# Mutating a minibinder against a GntR family regulator

The target was a GntR family transcriptional regulator from Eubacteriales.

Target sequence: MLNIRLEGKQPIYEQLFSGISRLISVGELQPEEKLPAVREVAKQFGINPNTVQKAYALLEQAGLIHSVPAKGSYISAAGNAADALKNEALRRTEQELRSACRAGVALEQVNKLAQDIWSEGKGGNL

Starting binder: SEDEIAEYYYGRVMAVRREMNRLGRRYGRDPEPFIQALLDALDEYDDPEDVYEAALRILERLRREFEQ

Folding the sequences together gives this model.
Amino acid sequence: MLNIRLEGKQPIYEQLFSGISRLISVGELQPEEKLPAVREVAKQFGINPNTVQKAYALLEQAGLIHSVPAKGSYISAAGNAADALKNEALRRTEQELRSACRAGVALEQVNKLAQDIWSEGKGGNL
Amino acid sequence: SEDEIAEYYYGRVMAVRREMNRLGRRYGRDPEPFIQALLDALDEYDDPEDVYEAALRILERLRREFEQ
Repeated sequence: MLNIRLEGKQPIYEQLFSGISRLISVGELQPEEKLPAVREVAKQFGINPNTVQKAYALLEQAGLIHSVPAKGSYISAAGNAADALKNEALRRTEQELRSACRAGVALEQVNKLAQDIWSEGKGGNL
Repeated sequence: SEDEIAEYYYGRVMAVRREMNRLGRRYGRDPEPFIQALLDALDEYDDPEDVYEAALRILERLRREFEQ
């Protein structure tokens, strides 16, 4: 069963997408591991199977999982999953940068923030 | 069983989505509007068979646009 909590206010398919992405990133779901069938997940959370299918379709579109006919859905191979997680992180970053730009945040502020974040990542944090 | 029938059609929907991407690569076109329509069908229909039929109609629209 999936170790995910559906307690947020976002659409359920988004919570499933984010939850599964997190489990992959922290290694709780391993490369090539088989995901539960759509209807098994729907039963676990008491939700519409179509909602689970939507999350699975989005995960495959992002490259985090792949479907094998007649066998089910599987976590992508380690290299592919790592690339997919990186691409998803970049996509989310772009969304937030566009939002910041629309809100009037100056490019200099964004650059400074990014430099500070990457400096923390390369050096010892706190 | 009904669970087996549902899983079959969900598998077919995933195959349609993959075909949309393959056609996008083949013809150098962006399949994203059609993939979004397929995702919307999951919200519009209750029965997985109906979702699959909608996905096939969306795929045929894609083929007509990309193959011209």

Every structure and effect described here was computed, and none has been confirmed by experiment.

## Trial 1: R18P

There was reason to expect that R18P made binding much weaker. In the binder's first helix, R18 had rested against target E60 and formed a salt bridge with it. Proline removes that charge and tends to disrupt helices, and either could explain why the mutant could not be placed reliably on the target. The starting binder remained the working design.

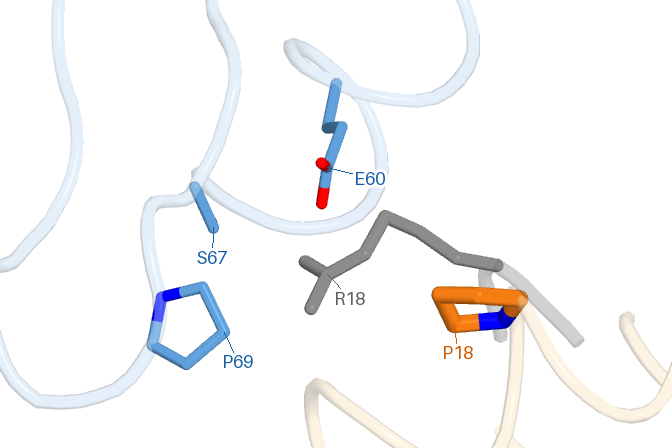
Binder mutation R18P, with the old side chain in gray, the new one in orange, and target E60, S67 and P69 in blue. Each close-up shows one of several predicted models, with close polar atoms joined by dashes; the discussion ignores those that don't recur across predictions.

## Trial 2: E7F

In this binder, E7F was predicted to reduce binding sharply. E7, in helix 1, had hydrogen bonded to the backbone of target V38 and R39. A carboxylate suits exposed backbone NH groups, whereas a phenyl ring cannot make the same bonds. The mutant had no trustworthy bound position and was dropped.

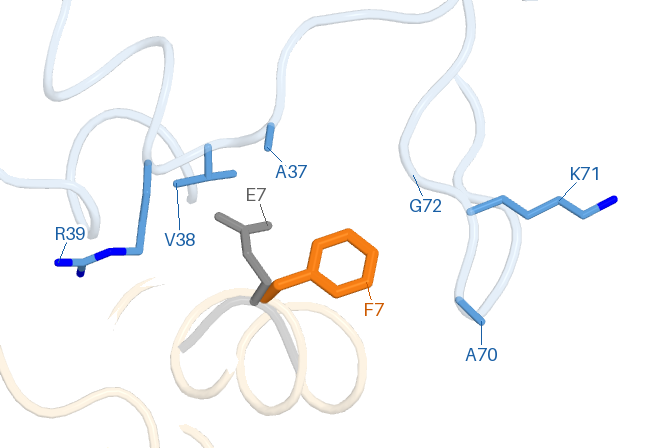
E7F laid onto the earlier design's pose, near target A37, V38 and R39.

## Trial 3: Y10I

The binder with Y10I was expected to bind less avidly than the working design. From helix 1, Y10 had nestled against target V38, P49, N50 and Q53, hydrogen bonding to both the backbone and side chain of N50. Isoleucine lacks the broad ring and the hydroxyl, a plausible cause, although its own contacts were too uncertain to read. Y10 stayed.

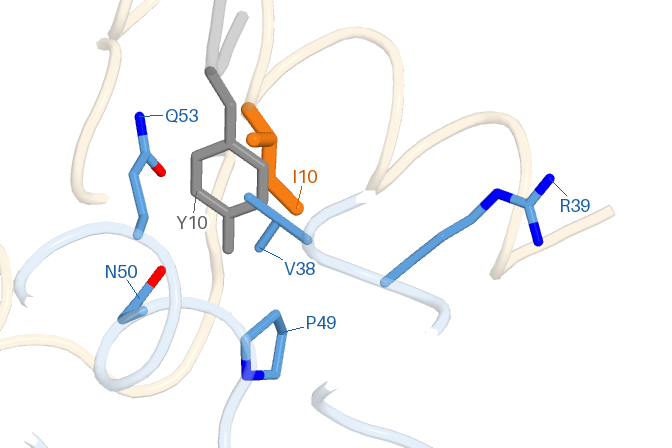
Y10I beside target V38, P49, N50 and Q53.

## Trial 4: L42T/D43Q

The L42T/D43Q variant, set against the working design, was modelled as a far weaker binder. In helix 2, L42 had lain against target N50, Q53 and K54, with a backbone hydrogen bond to N50, while binder D43 formed a salt bridge with K54. No convincing complex emerged. The pair sacrificed both hydrophobic surface and a charge, so neither mutation could be blamed alone, and neither was kept.

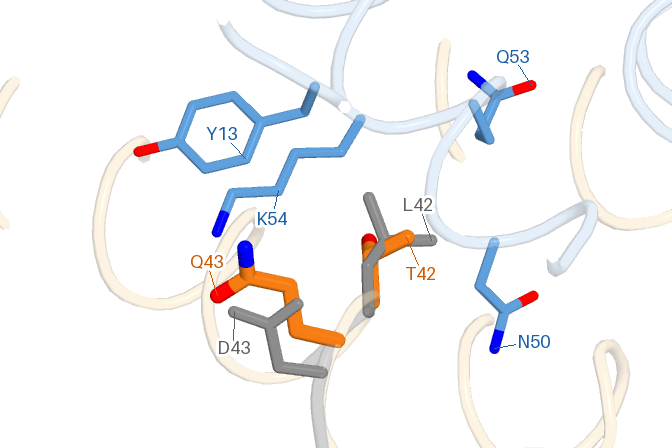
L42T/D43Q laid onto the earlier design's pose, near target N50, Q53 and K54.

## Trial 5: R17T

There was reason to expect much stronger binding from R17T. In helix 1, R17 had touched target A57, E60 and Q61, with a salt bridge to E60 and a hydrogen bond to Q61. Threonine only grazed E60, so the local contacts did not explain the gain.

Elsewhere, the backbone of binder Y10 gained a hydrogen bond to target Q53, and binder R18 gained one to target S67. Perhaps removing the long, charged arginine let the helix settle more comfortably. R17T entered the working design.

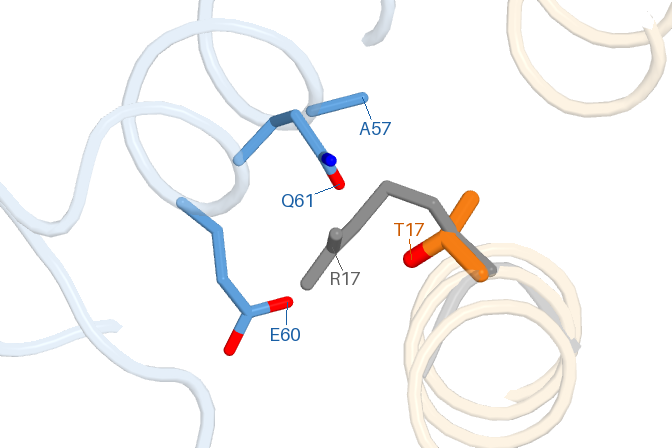
R17T beside target A57, E60 and Q61.

## Trial 6: R12Q/L42Y

In this binder, R12Q/L42Y reduced predicted binding. Position 12, in helix 1, had no consistent target contact with either side chain. Y42 retained leucine's contacts with target N50, Q53 and K54, but binder A6 lost touch with target R39, and binder E7 lost its bonds to the target backbone. The larger ring may have shifted the binder, though R12Q could also have contributed. Both were discarded.

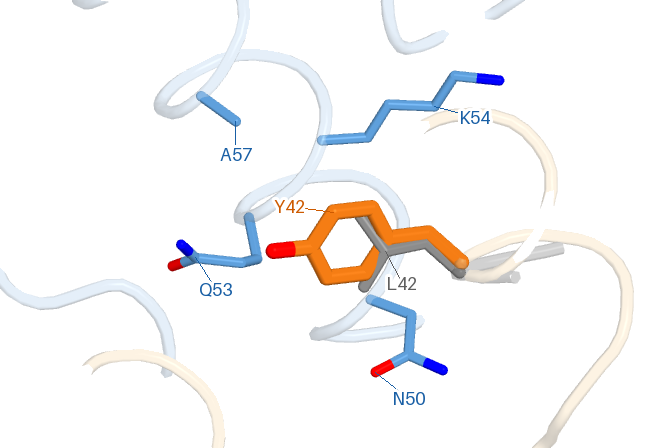
L42Y beside target N50, Q53, K54 and A57.

## Trial 7: T17Q/E53R

The binder with T17Q/E53R was predicted to bind far more avidly than the working design. Where threonine had hardly reached the surface, Q17 sat against target A57 and hydrogen bonded to its backbone and to target Q61. Binder I35, in helix 2, also came to rest on Q61. Glutamine's neutral amide can both donate and accept hydrogen bonds, which seemed to suit this patch.

Binder position 53, in helix 3, made no lasting target contact before or after. That made T17Q the likelier contributor, without isolating it. Both mutations were carried forward.

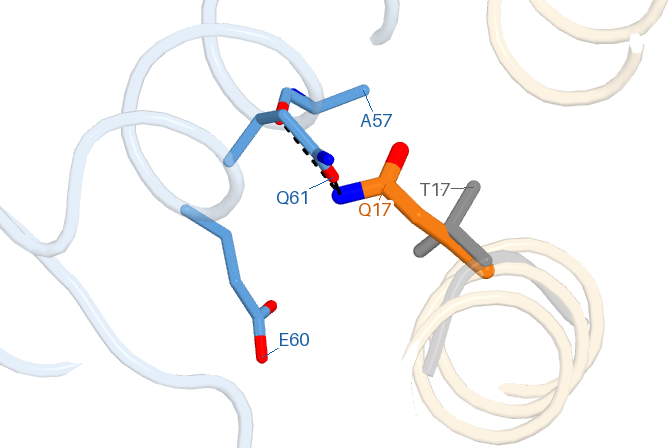
T17Q beside target A57, E60 and Q61.

## Trial 8: V51I

The V51I variant was computed to be roughly equivalent to the working design. Either side chain at this helix 3 position merely brushed target N50, so the extra carbon apparently added little. Binder L42 lost its packing and backbone hydrogen bond with N50 at no evident cost. V51 was retained.

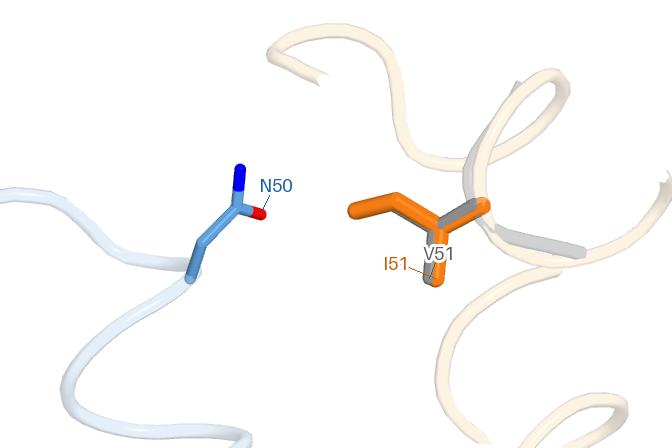
V51I near target N50.

## Trial 9: M14R/Q17M

There was reason to expect that M14R/Q17M made binding neither appreciably stronger nor weaker. In helix 1, M14 had covered target Q53, A57, E60 and S67. R14 lay along target Q53, Y56 and A57, adding a salt bridge to E60 and hydrogen bonds to S67 and S73.

Meanwhile, binder M17 touched target A57 and E60 without glutamine's hydrogen bonds. Binder Y10 gained contact with target R39 but lost P49 and a bond to N50, and binder R18 lost its bond to the target S67 backbone. Gains and losses may have cancelled, and the pair was not adopted.

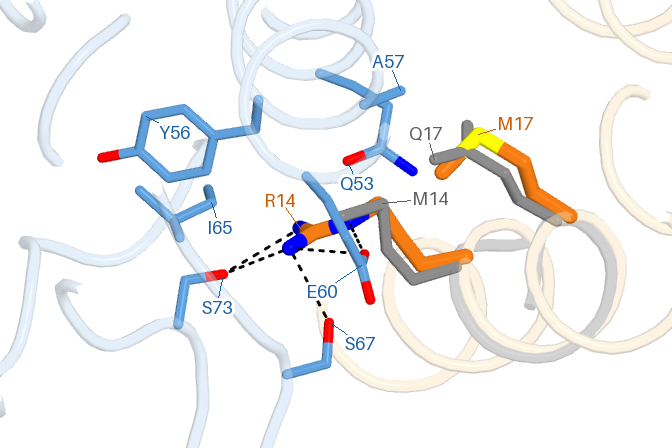
M14R/Q17M beside target Q53, Y56, A57, E60, S67 and S73.

## Trial 10: E7L/L42I

In this binder, E7L/L42I greatly reduced modelled binding. E7 had contacted target A37 and V38 and bonded to the V38 and R39 backbone, whereas L7 touched only target A70. Binder D3 also lost packing with target R39, and binder Y10 lost target P49 and a bond to N50. Since I42 preserved leucine's contacts, the missing carboxylate was the stronger suspect, consistent with E7F. Neither mutation was kept.

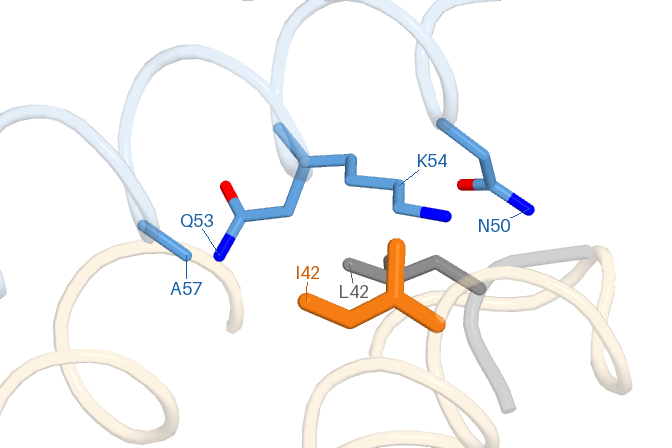
L42I beside target N50, Q53, K54 and A57.

## Trial 11: D46E

The binder with D46E was expected to bind about as avidly as the working design. This loop residue hydrogen bonded to target N50 through its own backbone in both versions, so a longer side chain presumably mattered little. D46 stayed.

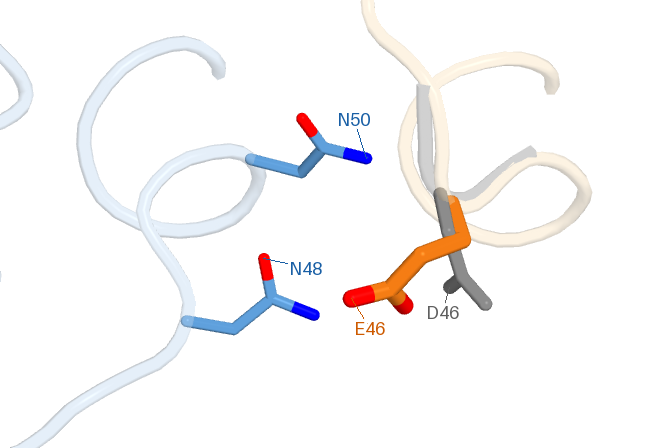
D46E near target N48 and N50.

## Trial 12: Y10L

The Y10L variant, set against the working design, was a weaker binder in the prediction. Leucine still reached target P49 and Q53 but lost V38 and both hydrogen bonds to N50. The salt bridge to target R39 passed from binder D3 to binder E7, amid other packing shifts. As with Y10I, an aliphatic side chain seemed a poor substitute for a ring tipped with a hydroxyl, and tyrosine remained.

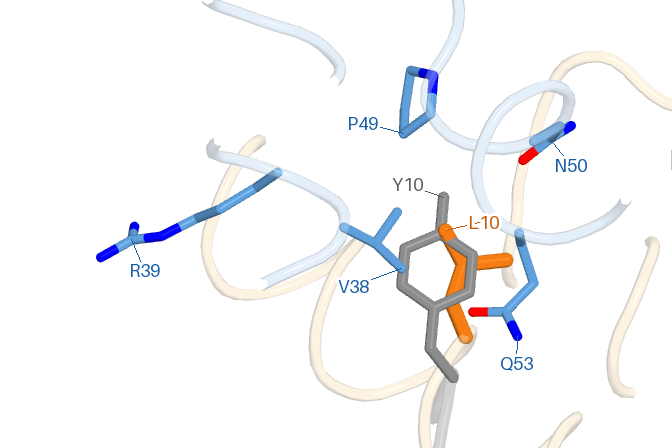
Y10L beside target V38, P49, N50 and Q53.

## Trial 13: D3L/Q17T

There was reason to expect far weaker binding with D3L/Q17T. Near the start of helix 1, L3 still touched target R39 but could not reproduce aspartate's salt bridge. T17 gave up glutamine's contacts with target A57 and Q61, and binder R18, I35 and D46 also lost interactions. This supported the value of Q17, although the lost charge could share the blame. The pair was rejected.

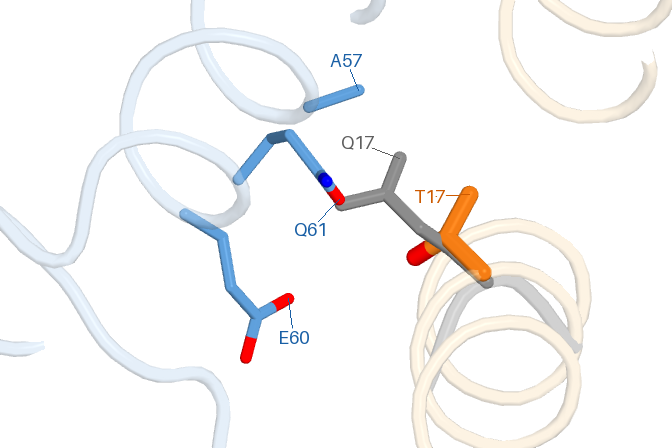
Q17T beside target A57, E60 and Q61.

## Trial 14: L42N

In this binder, L42N was predicted to reduce binding severely. Asparagine kept only the contact with target K54, losing the packing against N50 and Q53 and the backbone hydrogen bond to N50. Even polar target residues have carbon-rich stretches, and leucine probably covered these while holding its own backbone in place. L42 was retained.

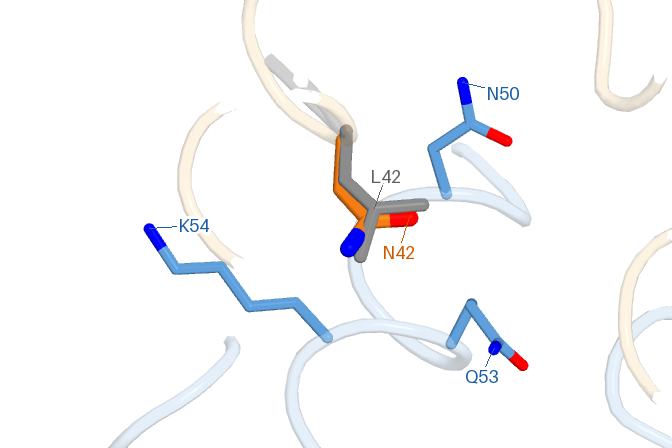
L42N beside target N50, Q53 and K54.

## Trial 15: D3Q/L39Y

The binder with D3Q/L39Y was expected to bind less avidly than the working design. Neutral Q3 lost the salt bridge and scarcely reached target R39. In binder helix 2, Y39 kept leucine's contacts with target K54 and L58 and added A57. Binder E7 lost packing with target A37 and V38, and binder R18 lost its bond to the target S67 backbone. A looser hold around target R39 was one possible cause, but the mutations were not separated. Both were dropped.

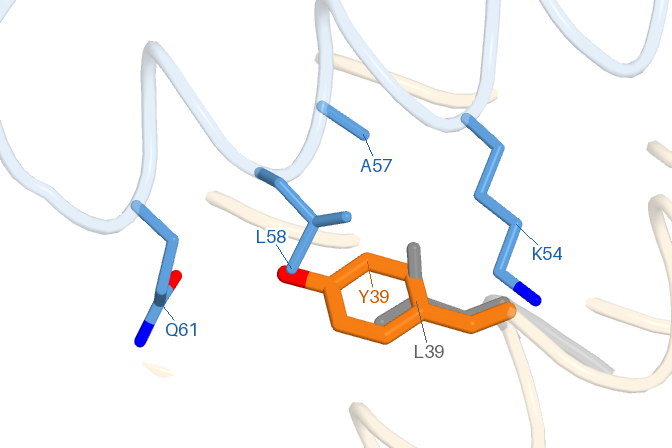
L39Y beside target K54, A57, L58 and Q61.

## Trial 16: D46P

The D46P variant was modelled as about equal to the working design. Its backbone hydrogen bond to target N50 survived, presumably through the carbonyl, since proline has no backbone NH. The loop thus appeared to tolerate a residue that had fared badly within helix 1. The working design was unchanged.

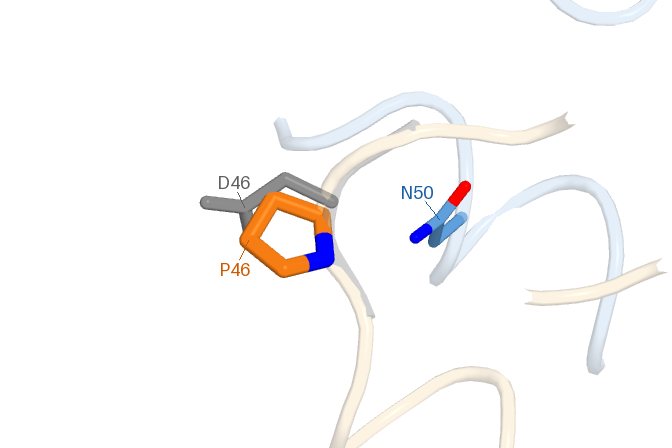
D46P near target N50.

## Trial 17: M14V/Q17V

There was reason to expect that M14V/Q17V made binding much weaker. V14 held on to target E60 and S67 but lost Q53 and A57, while V17 touched target A57, E60 and Q61 without hydrogen bonding. Binder G11 and V13 picked up contacts, but binder Y10 lost target P49 and a bond to N50. Valine is short, branched near the backbone and a relatively poor helix former, which might have hurt at either site. Neither was kept.

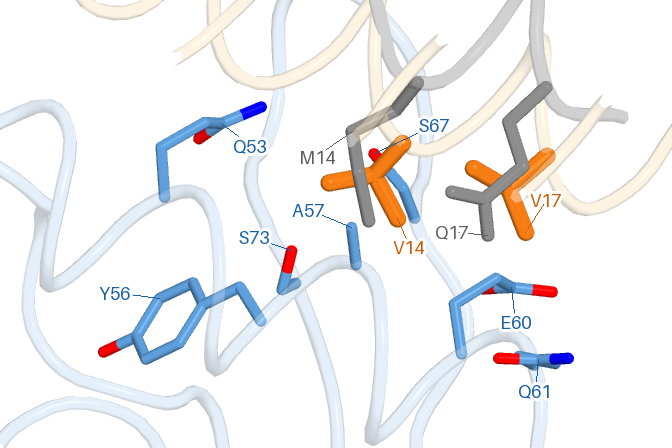
M14V/Q17V beside target Q53, A57, E60, Q61 and S67.

## Trial 18: M14R/R53E

In this binder, M14R/R53E left predicted binding essentially unaltered. R14 exchanged contact with target A57 for Y56 and added a salt bridge to E60 and a hydrogen bond to S73. Binder R18 again lost its bond to the target S67 backbone, possibly offsetting those gains. Binder position 53 still made no regular target contact, suggesting that its charge mattered little, though M14R could have masked an effect. The pair was not adopted.

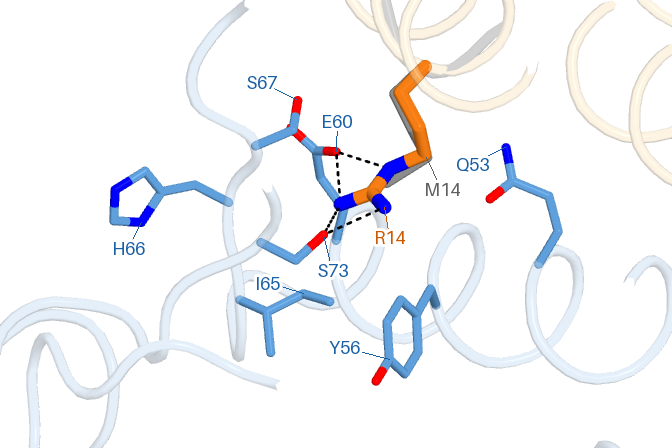
M14R beside target Q53, Y56, E60, S67 and S73.

## The final design and what the target wants

The best design came from trial 7. It differed from the start by R17Q/E53R and was predicted to bind far more strongly, with a confidently modelled interface.

Final binder: SEDEIAEYYYGRVMAVQREMNRLGRRYGRDPEPFIQALLDALDEYDDPEDVYRAALRILERLRREFEQ

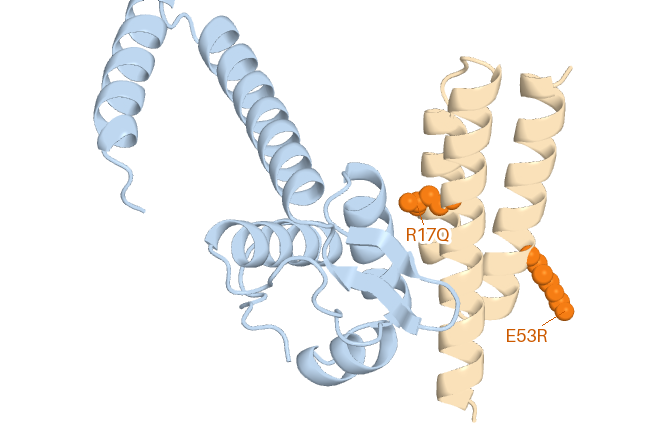
The final complex, with the target in pale blue, the binder in pale orange, and the R17Q/E53R side chains as orange spheres.

The predictions favored a binder with glutamate at 7 to meet the backbone of target V38 and R39, and tyrosine at 10 to combine packing with hydrogen bonds to target N50. At binder position 42 they favored a medium-sized hydrophobic residue, leucine, against target N50, Q53 and K54. At binder position 17, neutral glutamine appeared to suit target A57 and Q61, although methionine was tolerated alongside M14R.

Paired mutations gave less direct support for a long side chain at binder position 14 and for acidic residues at 3 and 43, opposite target R39 and K54. Binder R18 bridged target E60 and S67, but was compared only with proline. Binder positions 46 and 51 tolerated the changes tried.

The predictions argued against giving the binder hydrophobic residues at 7, aliphatic ones at 10, small polar ones at 42, proline at 18, or valines at both 14 and 17. They also disfavored arginine at 17, despite its salt bridge.